Target, a cold shock protein of the CspA family from Aerococcus: MRQYYGIVDSYDEKKGFGFISLPDFPFEEDVFVHASAIQATGQEALIPEQAVRFSIVEGHSGPQAVNVQNDD

Starting antibody Fv: VH: QVQLQQSGAEVKKPGSSVKVSCKASGGTFSDATISWVRQAPGQGLEWMGGIIIEYDFTNYAQKFQGRVTITADESTSTAYMELSSLRSEDTAVYYCAQLEEDSLALAYWGKGTLVTVSS VL: SYVLTQPPSASGTPGQRVAISCSGSNSNLGKKDVHWYQQLPGAAPKLLIYSNNERPSGVPDRFSGSNSGTSASLAISRLQSEDEADYYCAADDKSQGAAVFGGGTKVTVL

Computed backbone of the complex, before any changes:
Amino acid sequence: MRQYYGIVDSYDEKKGFGFISLPDFPFEEDVFVHASAIQATGQEALIPEQAVRFSIVEGHSGPQAVNVQNDD
Amino acid sequence: QVQLQQSGAEVKKPGSSVKVSCKASGGTFSDATISWVRQAPGQGLEWMGGIIIEYDFTNYAQKFQGRVTITADESTSTAYMELSSLRSEDTAVYYCAQLEEDSLALAYWGKGTLVTVSS
Amino acid sequence: SYVLTQPPSASGTPGQRVAISCSGSNSNLGKKDVHWYQQLPGAAPKLLIYSNNERPSGVPDRFSGSNSGTSASLAISRLQSEDEADYYCAADDKSQGAAVFGGGTKVTVL
């Protein structure tokens, strides 16, 4: 799958979802991310401003992030 | 206070599908997360899946992946669960439940819909 | 797949304290919020305890919950005949995106 570079814009730890911005595509909408897409071992949440790599699948209501990993 | 009204009991043949409805009132449906939980006769509670309505995000238990579809219609404040390729083991009471706003607890429950699968 | 294990039964006489354990399939239960549900005979489940130890409005204070990090517990103090029911623990594993129930504990009031 194609990988994208993203920056976590927001993440609600209690509800387990948030949004990832695409700095390389500044006119594209932010990508929805659910906690189930986080692939990093031992990490159950994302942090605003965190750099990530991920893939996008088209959900019924728009793009959704999958295989989200730290970009370190 | 949120109330969940479920559709009535159904009798189905093996190999068919069932679609159970769950109409919510007393809250803001677009902000809701709805889960579906079933209980076979004499057995425990089994989470099937859920939907975050605002984002139309669904997640299903692995056991039901490929057979279950959860949807919502915001115009009628109604969630649906459809289970296909029914077997006798799918005979159960099917509950919808709504998560509490600030936790993942299932705070509001429907009364359940009995689905009986028999030849 | 994450599994929650409960004893299948527990019993007590009126006025006693009964405790029900809920153990996860690994030692990280403390990273999860645990919820408890009561199911009276013939009824839908009802939220009894949420977020480990919080009581919804209308739940008597003789019901209490805890999460030690390796197991969670529901305690029923001053047991009453109407407490005879099935009790389920539940947890959401946000990293897996799933919700899971324990197998349930039948509480009998002798």
């Amino acid at each position: 799958m194609r990988q994208y570079y993203g920056i976590v814009d927001s993440y609600d730890e209690k509800k387990g979802f948030g949004f990832i911005s695409l700095p390389d595509f500044p006119f594209e909408e932010d990508v929805f991310v659910h906690a189930s897409a986080i692939q990093a071992t031992g990490q159950e949440a994302l942090i605003p401003e965190q750099a990530v790599r991920f893939s996008i699948v088209e959900g019924h209501s728009g793009p959704q992030a999958v295989n989200v990993q730290n970009d370190d | 206070q949120v109330q969940l009204q479920q559709s009535g009991a159904e009798v189905k043949k093996p190999g068919s599908s069932v679609k159970v409805s769950c109409k919510a009132s007393g809250g803001t449906f677009s902000d809701a997360t709805i889960s579906w939980v079933r209980q076979a006769p004499g057995q425990g509670l089994e989470w099937m899946g859920g939907i975050i309505i605002e984002y139309d995000f669904t997640n299903y238990a692995q056991k039901f992946q490929g057979r279950v579809t959860i949807t919502a219609d915001e115009s009628t404040s109604t969630a649906y669960m459809e289970l296909s390729s029914l077997r006798s083991e799918d005979t159960a009471v099917y509950y919808c439940a709504q998560l509490e706003e600030d936790s993942l607890a299932l705070a509001y429950w429907g009364k359940g819909t009995l689905v009986t699968v028999s030849s | 797949s994450y599994v929650l294990t409960q004893p299948p039964s527990a019993s007590g006489t009126p006025g006693q304290r009964v405790a029900i354990s809920c153990s996860g399939s690994n030692s990280n239960l403390g990273k999860k919020d645990v919820h408890w549900y009561q199911q009276l005979p013939g009824a839908a489940p009802k939220l009894l305890i949420y977020s480990n130890n919080e009581r919804p409005s209308g739940v008597p204070d003789r019901f209490s919950g805890s999460n030690s990090g390796t197991s969670a517990s529901l305690a029923i103090s001053r047991l009453q005949s109407e407490d005879e029911a099935d009790y389920y623990c539940a947890a959401d594993d946000k990293s897996q995106g799933a919700a899971v129930f324990g197998g349930g504990t039948k509480v009998t009031v002798l």

The target site spans strand residues G16, F17, F19, F32, H34 and Q64, helical A35 and S36, and loop residues E13 to K15, I38 to A40, Q43, E44, H60 and S61. Antibody positions are numbered sequentially along each chain. All structures and binding effects here are computed, not measured.

At the start, heavy-chain I52, Y55 and F57 in CDR-H2 lie against the target's aromatic strand face, and heavy-chain D56 hydrogen-bonds to target S61. Light-chain K94 in CDR-L3 pairs its backbone with that of target S36.

## Round 1

Heavy-chain Y to W at position 55, D to A at 56 and L to W at 104, with light-chain S to G at 95, are predicted to weaken binding. Heavy-chain Y55 rests on target F17, F19 and F32 in the baseline, but the variant has no reliable placement. Tryptophan may be too bulky there, and alanine cannot make the side-chain bond to target S61.

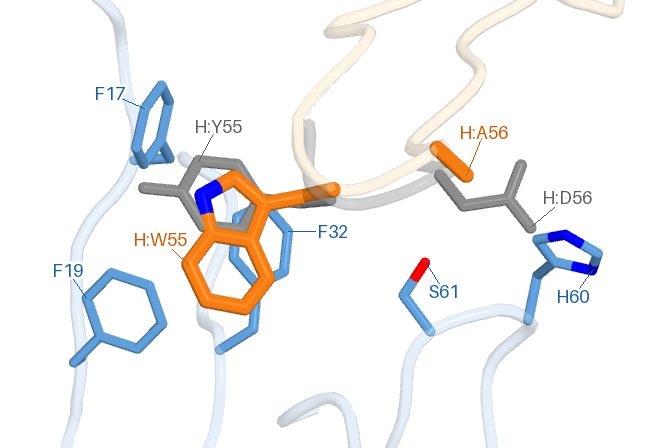
Heavy-chain Y to W at 55 and D to A at 56 near target F17, F19, F32 and S61, with old side chains gray, new ones orange and target residues blue. These views use one predicted model apiece and draw its polar contacts as dashes; the description keeps to bonds found in a majority of the models.

## Round 2

With heavy-chain Y to I at position 55 and E to Y at 101, plus light-chain K to I at 94 and G to N at 97, the design is expected to be a weaker binder. Its position on the target is uncertain. Branched isoleucine may be a poor substitute for a flat ring against the target's phenylalanines.

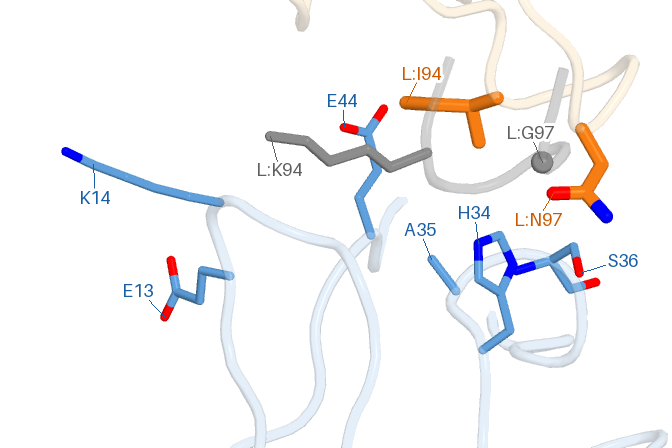
Light-chain K to I at 94 and G to N at 97, overlaid on the earlier pose near target K14, H34 and S36.

## Round 3

Heavy-chain T to S at position 28, with light-chain K to L at 94 and S to R at 95, is predicted to strengthen binding greatly. Light-chain S95 has no lasting contact, whereas arginine reaches the backbone of target I38 with a hydrogen bond. Light-chain L94 gives up the backbone bond to target S36 and grazes E13, K14, G16, H34 and A35. Heavy-chain 28 stays out of contact. The arginine is a plausible source of the gain, though it is not tested alone. This design becomes the baseline.

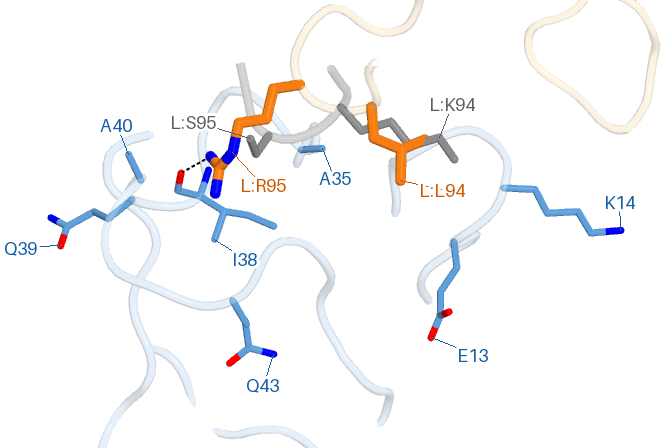
Light-chain S to R at 95 and K to L at 94 beside target K14, A35, I38 and Q39.

## Round 4

The mutations are heavy-chain Y to W at position 55, F to I at 57 and N to S at 59, and light-chain G to H at 97. The variant is predicted to bind far more weakly and cannot be placed with confidence. Baseline heavy-chain F57 sits on target F32 and H34 next to Y55, so changing both rings probably disrupts the fit to the strands.

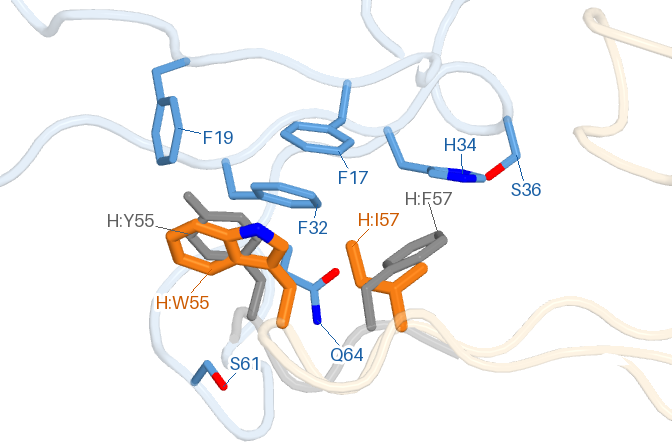
Heavy-chain Y to W at 55 and F to I at 57 by target F17, F19, F32 and H34.

## Round 5

After heavy-chain L to E at position 99 and light-chain E to K at 54, the design is predicted to bind more tightly. The CDR-H3 leucine has no steady partner, but glutamate forms a salt bridge with target K15. The backbones of heavy-chain E100 and S103 also gain hydrogen bonds to K15, suggesting that the charge helps seat the lysine against the loop. Light-chain 54 makes no steady contact either way. Both mutations enter the baseline.

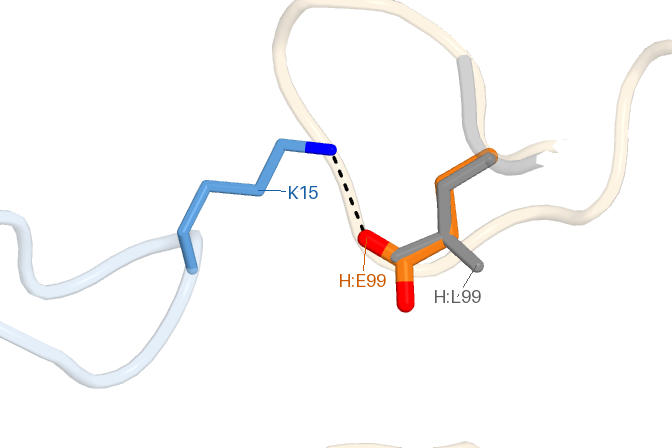
Heavy-chain L to E at 99 with target K15.

## Round 6

Heavy-chain F to Y at position 57, E to Q at 99 and S to N at 103 are predicted to weaken binding sharply. The new tyrosine keeps the packing on target F32 and H34 and adds a hydrogen bond to S36. However, neutral glutamine loses the salt bridge to target K15, and the backbone bonds from heavy-chain 100 and 103 vanish too. That loss likely outweighs the added bond.

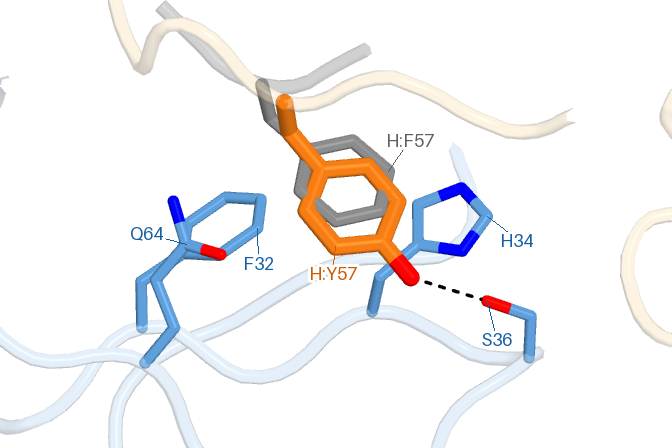
Heavy-chain F to Y at 57 near target F32, H34 and S36.

## Round 7

Combining heavy-chain Y to F at position 55 and D to G at 102 with light-chain R to S at 95 gives a design expected to be a much weaker binder. The phenylalanine retains the aromatic packing, and the glycine still brushes target K14 and K15. The clear difference is at light-chain 95. In the current baseline, R95 pairs backbones with target S36, hydrogen-bonds to the backbone of I38, Q39 and Q43, and lies against A40. Short serine only grazes S36.

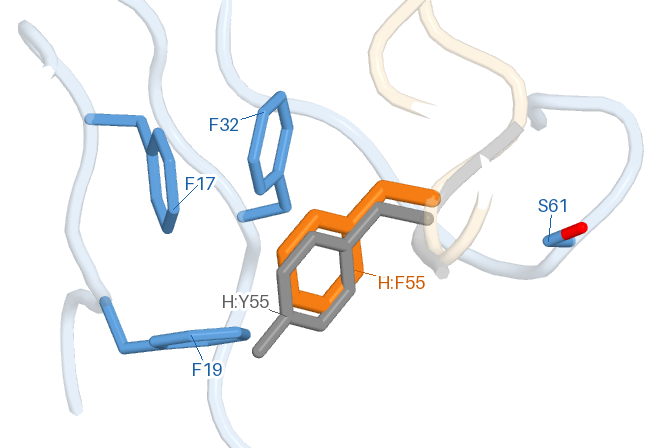
Heavy-chain Y to F at 55 against target F17, F19 and F32.

## Round 8

With heavy-chain E to A at position 99 and D to K at 102, and light-chain L to V at 94, the design is predicted to bind much worse. The salt bridge and backbone bonds to target K15 disappear, as does the bond from light-chain R95 to target Q39. The new lysine may also repel target K14. Light-chain V94 and D33 gain packing on target A35 and K14 respectively, apparently too little to compensate.

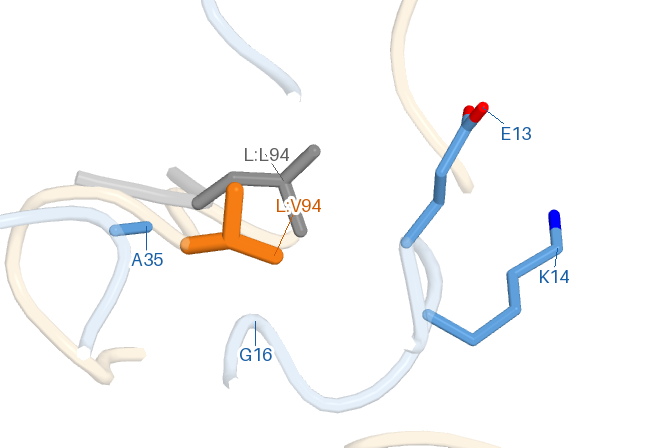
Light-chain L to V at 94 near target E13, K14, G16 and A35.

## Round 9

Heavy-chain Y to Q at position 55 and light-chain R to P at 95 are predicted to weaken binding. Glutamine still meets target F19 and F32 but loses F17. Proline has neither arginine's reach nor its hydrogen-bond donors, and only slight contact with target S36 remains.

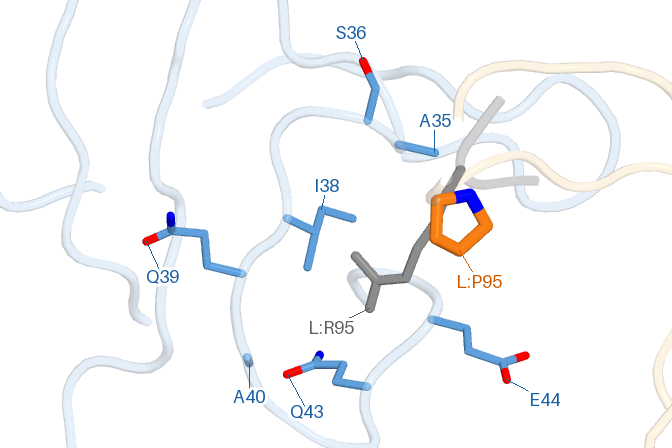
Light-chain R to P at 95 beside target S36, I38, Q39 and Q43.

## Round 10

Heavy-chain D to G at position 102, with light-chain R to S at 95 and Q to L at 96, yields a design predicted to bind more weakly. The glycine and leucine stay marginal, while serine again forfeits the arginine's bonds. The drop is smaller than in round 7, which hints that heavy-chain Y55's hydroxyl or the new leucine helps, though the contacts do not explain the difference.

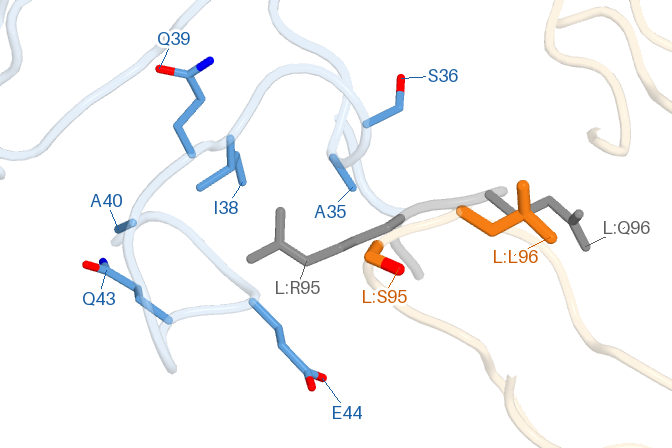
Light-chain R to S at 95 and Q to L at 96 near target A35, S36 and I38.

## Round 11

Light-chain D to E at position 33 and R to G at 95 are predicted to weaken binding greatly. Baseline D33, in CDR-L1, forms a salt bridge with target K14. Glutamate loses it despite having the same charge, so length seems to matter. Glycine keeps just a glancing contact with target S36 in place of the arginine's network.

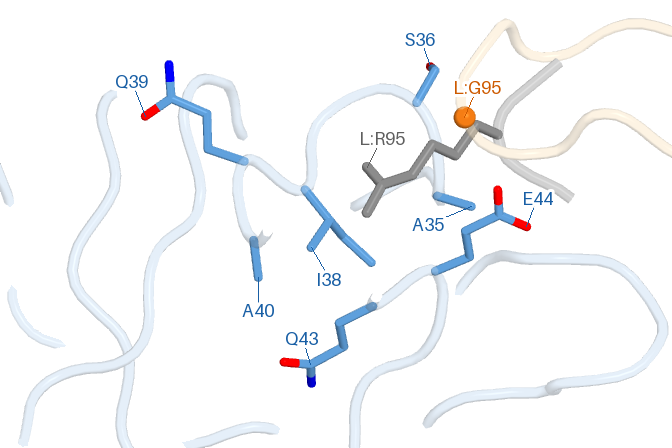
Light-chain R to G at 95 near target S36, I38, Q39 and Q43.

## Round 12

The design with heavy-chain Y to F at position 55, F to L at 57 and S to P at 103, plus light-chain G to A at 97, is expected to be a far weaker binder. No dependable binding geometry emerges. Leucine removes the ring on target F32 and H34, and proline may distort the backbone that bonds to target K15.

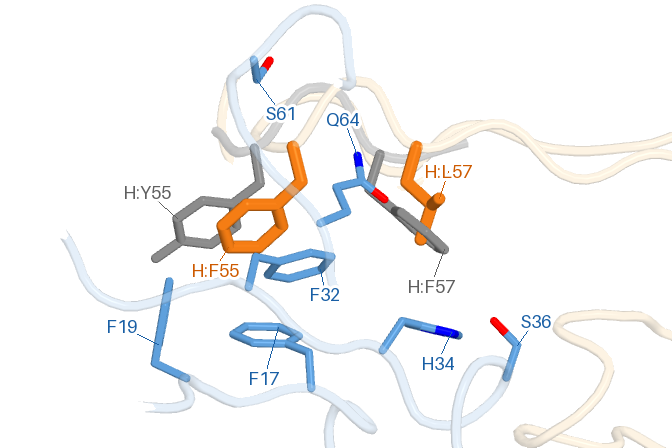
Heavy-chain Y to F at 55 and F to L at 57 by target F19, F32 and H34.

## Round 13

Heavy-chain Y to H at position 55 and S to K at 103 give a design predicted to bind far worse. Its placement is unresolved. The smaller, more polar histidine may cover the target's phenylalanines poorly, and the lysine puts positive charge where the loop receives target K15.

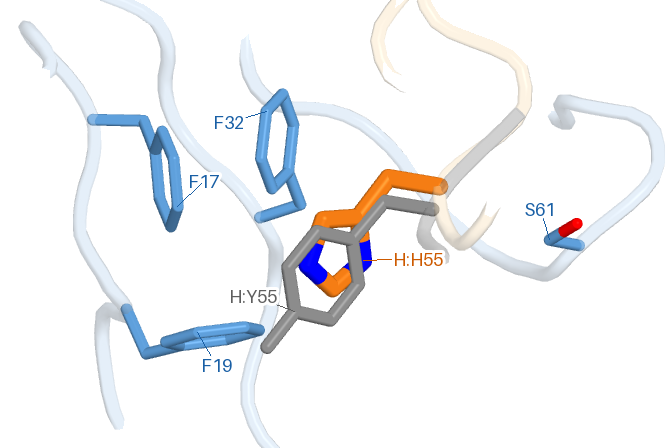
Heavy-chain Y to H at 55 facing target F17, F19 and F32.

## Round 14

With heavy-chain L to Y at position 104 and light-chain D to W at 33, L to N at 94 and G to T at 97, the design is predicted to bind much more weakly. It finds no convincing pose. Tryptophan removes the charge paired with target K14, and tyrosine replaces a leucine resting on K15, so both lysine contacts may suffer.

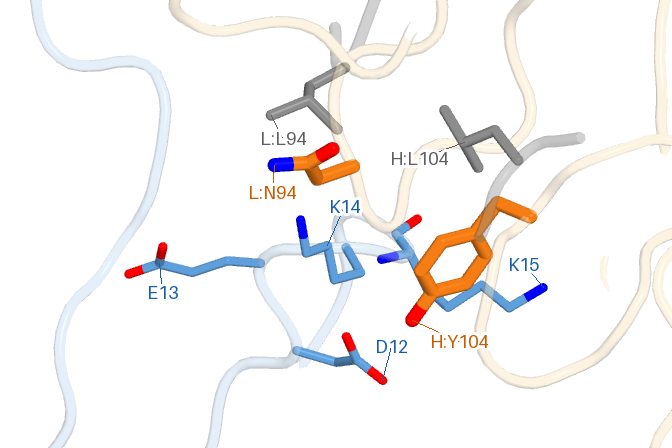
Light-chain L to N at 94 and heavy-chain L to Y at 104, overlaid on the earlier pose near target K14 and K15.

## Round 15

Heavy-chain D to T at position 56, F to S at 57 and L to G at 104, with light-chain G to R at 97, are predicted to weaken binding severely. The complex is poorly defined. In the baseline, these heavy-chain residues lie against target H60, the F32 and H34 pair, and K15, respectively. Serine and glycine offer little nonpolar surface to replace that packing.

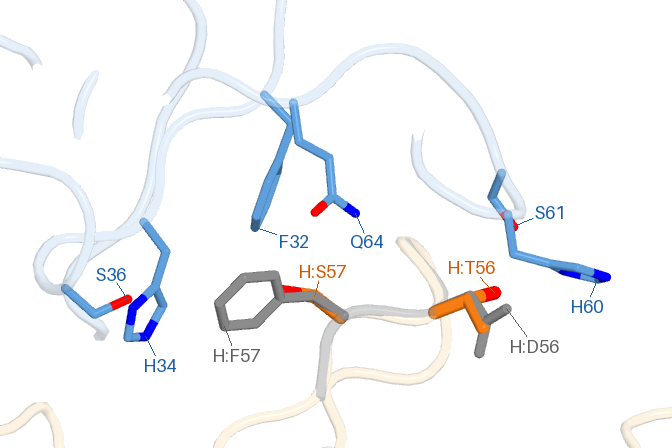
Heavy-chain F to S at 57 and D to T at 56, overlaid on the earlier pose near target F32, H34 and H60.

## Round 16

Heavy-chain Y to I at position 55, D to T at 56 and F to N at 57 leave a design expected to be a much weaker binder. It has no trustworthy pose. All the mutations fall in CDR-H2, suggesting that the other loops cannot hold the target once this aromatic stretch is replaced.

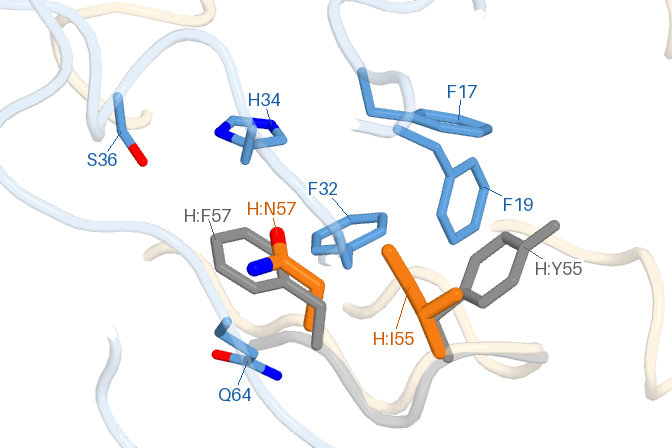
Heavy-chain Y to I at 55 and F to N at 57, overlaid on the earlier pose near target F17, F19, F32 and H34.

## Round 17

Given heavy-chain Y to M at position 55, E to F at 99 and E to L at 100, with light-chain R to K at 95, the design is predicted to bind far worse. Methionine keeps target F19 and F32 but misses F17. CDR-H3 loses its salt bridge, backbone bonds and packing at target K15. Light-chain K95 retains only the bond to target I38, probably because its amine cannot span several carbonyls as arginine's broad guanidinium can.

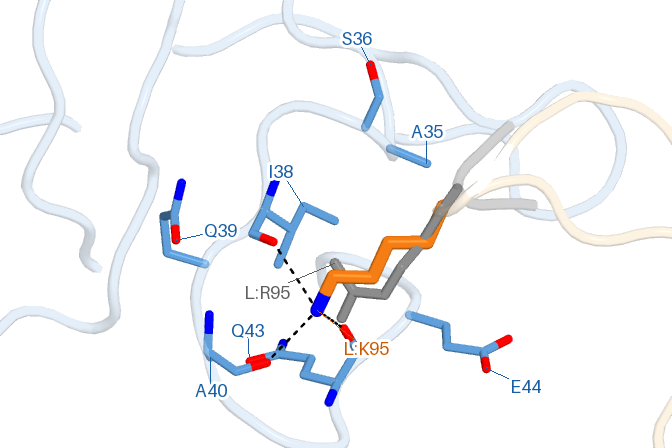
Light-chain R to K at 95 beside target I38, Q39, A40 and Q43.

## Round 18

Heavy-chain I to V at position 53 and E to D at 99, with light-chain A to G at 98 and A to P at 99, are predicted to strengthen binding. The shorter aspartate preserves the salt bridge to target K15, while the other mutated positions make no steady contact. Elsewhere, heavy-chain F57 gains packing on target Q64, light-chain D33 on K14, and light-chain L94 on G16. The loops may settle closer, but no single mutation can be credited. All are carried forward.

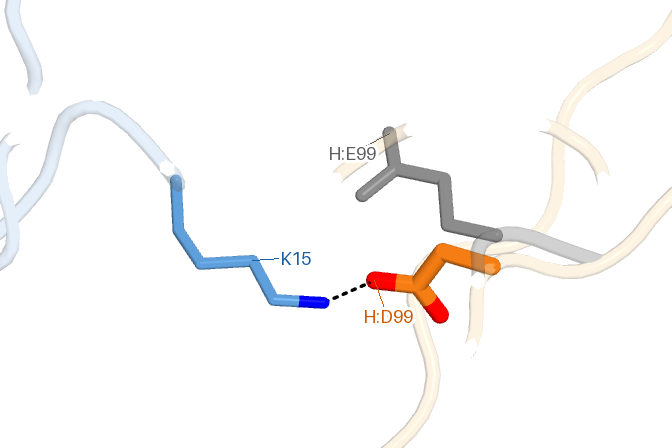
Heavy-chain E to D at 99 with target K15.

## What the target favors

The best design comes from round 18 and is predicted to bind far more tightly than the start.

Its sequence: VH: QVQLQQSGAEVKKPGSSVKVSCKASGGSFSDATISWVRQAPGQGLEWMGGIIVEYDFTNYAQKFQGRVTITADESTSTAYMELSSLRSEDTAVYYCAQDEEDSLALAYWGKGTLVTVSS VL: SYVLTQPPSASGTPGQRVAISCSGSNSNLGKKDVHWYQQLPGAAPKLLIYSNNKRPSGVPDRFSGSNSGTSASLAISRLQSEDEADYYCAADDLRQGGPVFGGGTKVTVL

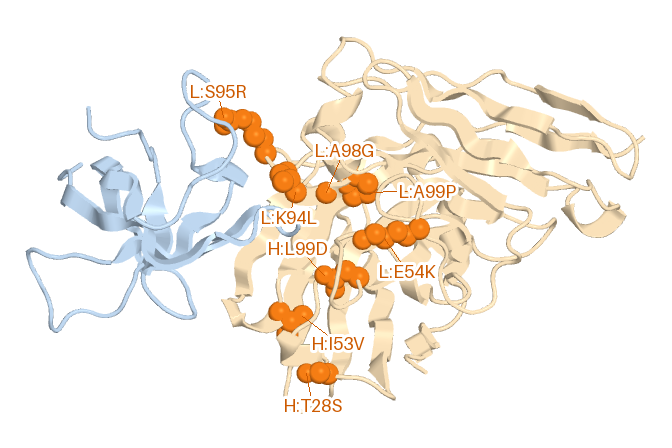
The final complex, with the target pale blue, the antibody pale orange and side chains that differ from the start as orange spheres.

The predictions favor aromatic rings at heavy-chain 55 and 57, with tyrosine on target F17, F19 and F32 and phenylalanine on F32, H34 and Q64. Heavy-chain I52 and D56 flank this patch at target F17 and H60.

The target's lysines call for acids. Aspartate or glutamate at heavy-chain 99 pairs with target K15, supported by the backbones of heavy-chain E100 and S103 and the side chain of L104. Aspartate at light-chain 33 suits target K14. In CDR-L3, the predictions favor arginine at light-chain 95 for the backbone of target I38, Q39 and Q43, with L94 beside it against target G16.

Changes to avoid are replacing heavy-chain Y55, losing the ring at heavy-chain 57, neutralizing heavy-chain 99, placing lysine at heavy-chain 102 or 103, and replacing light-chain D33 or R95. These mutations are only tested in combination, so the repeated patterns are firmer guidance than any single substitution.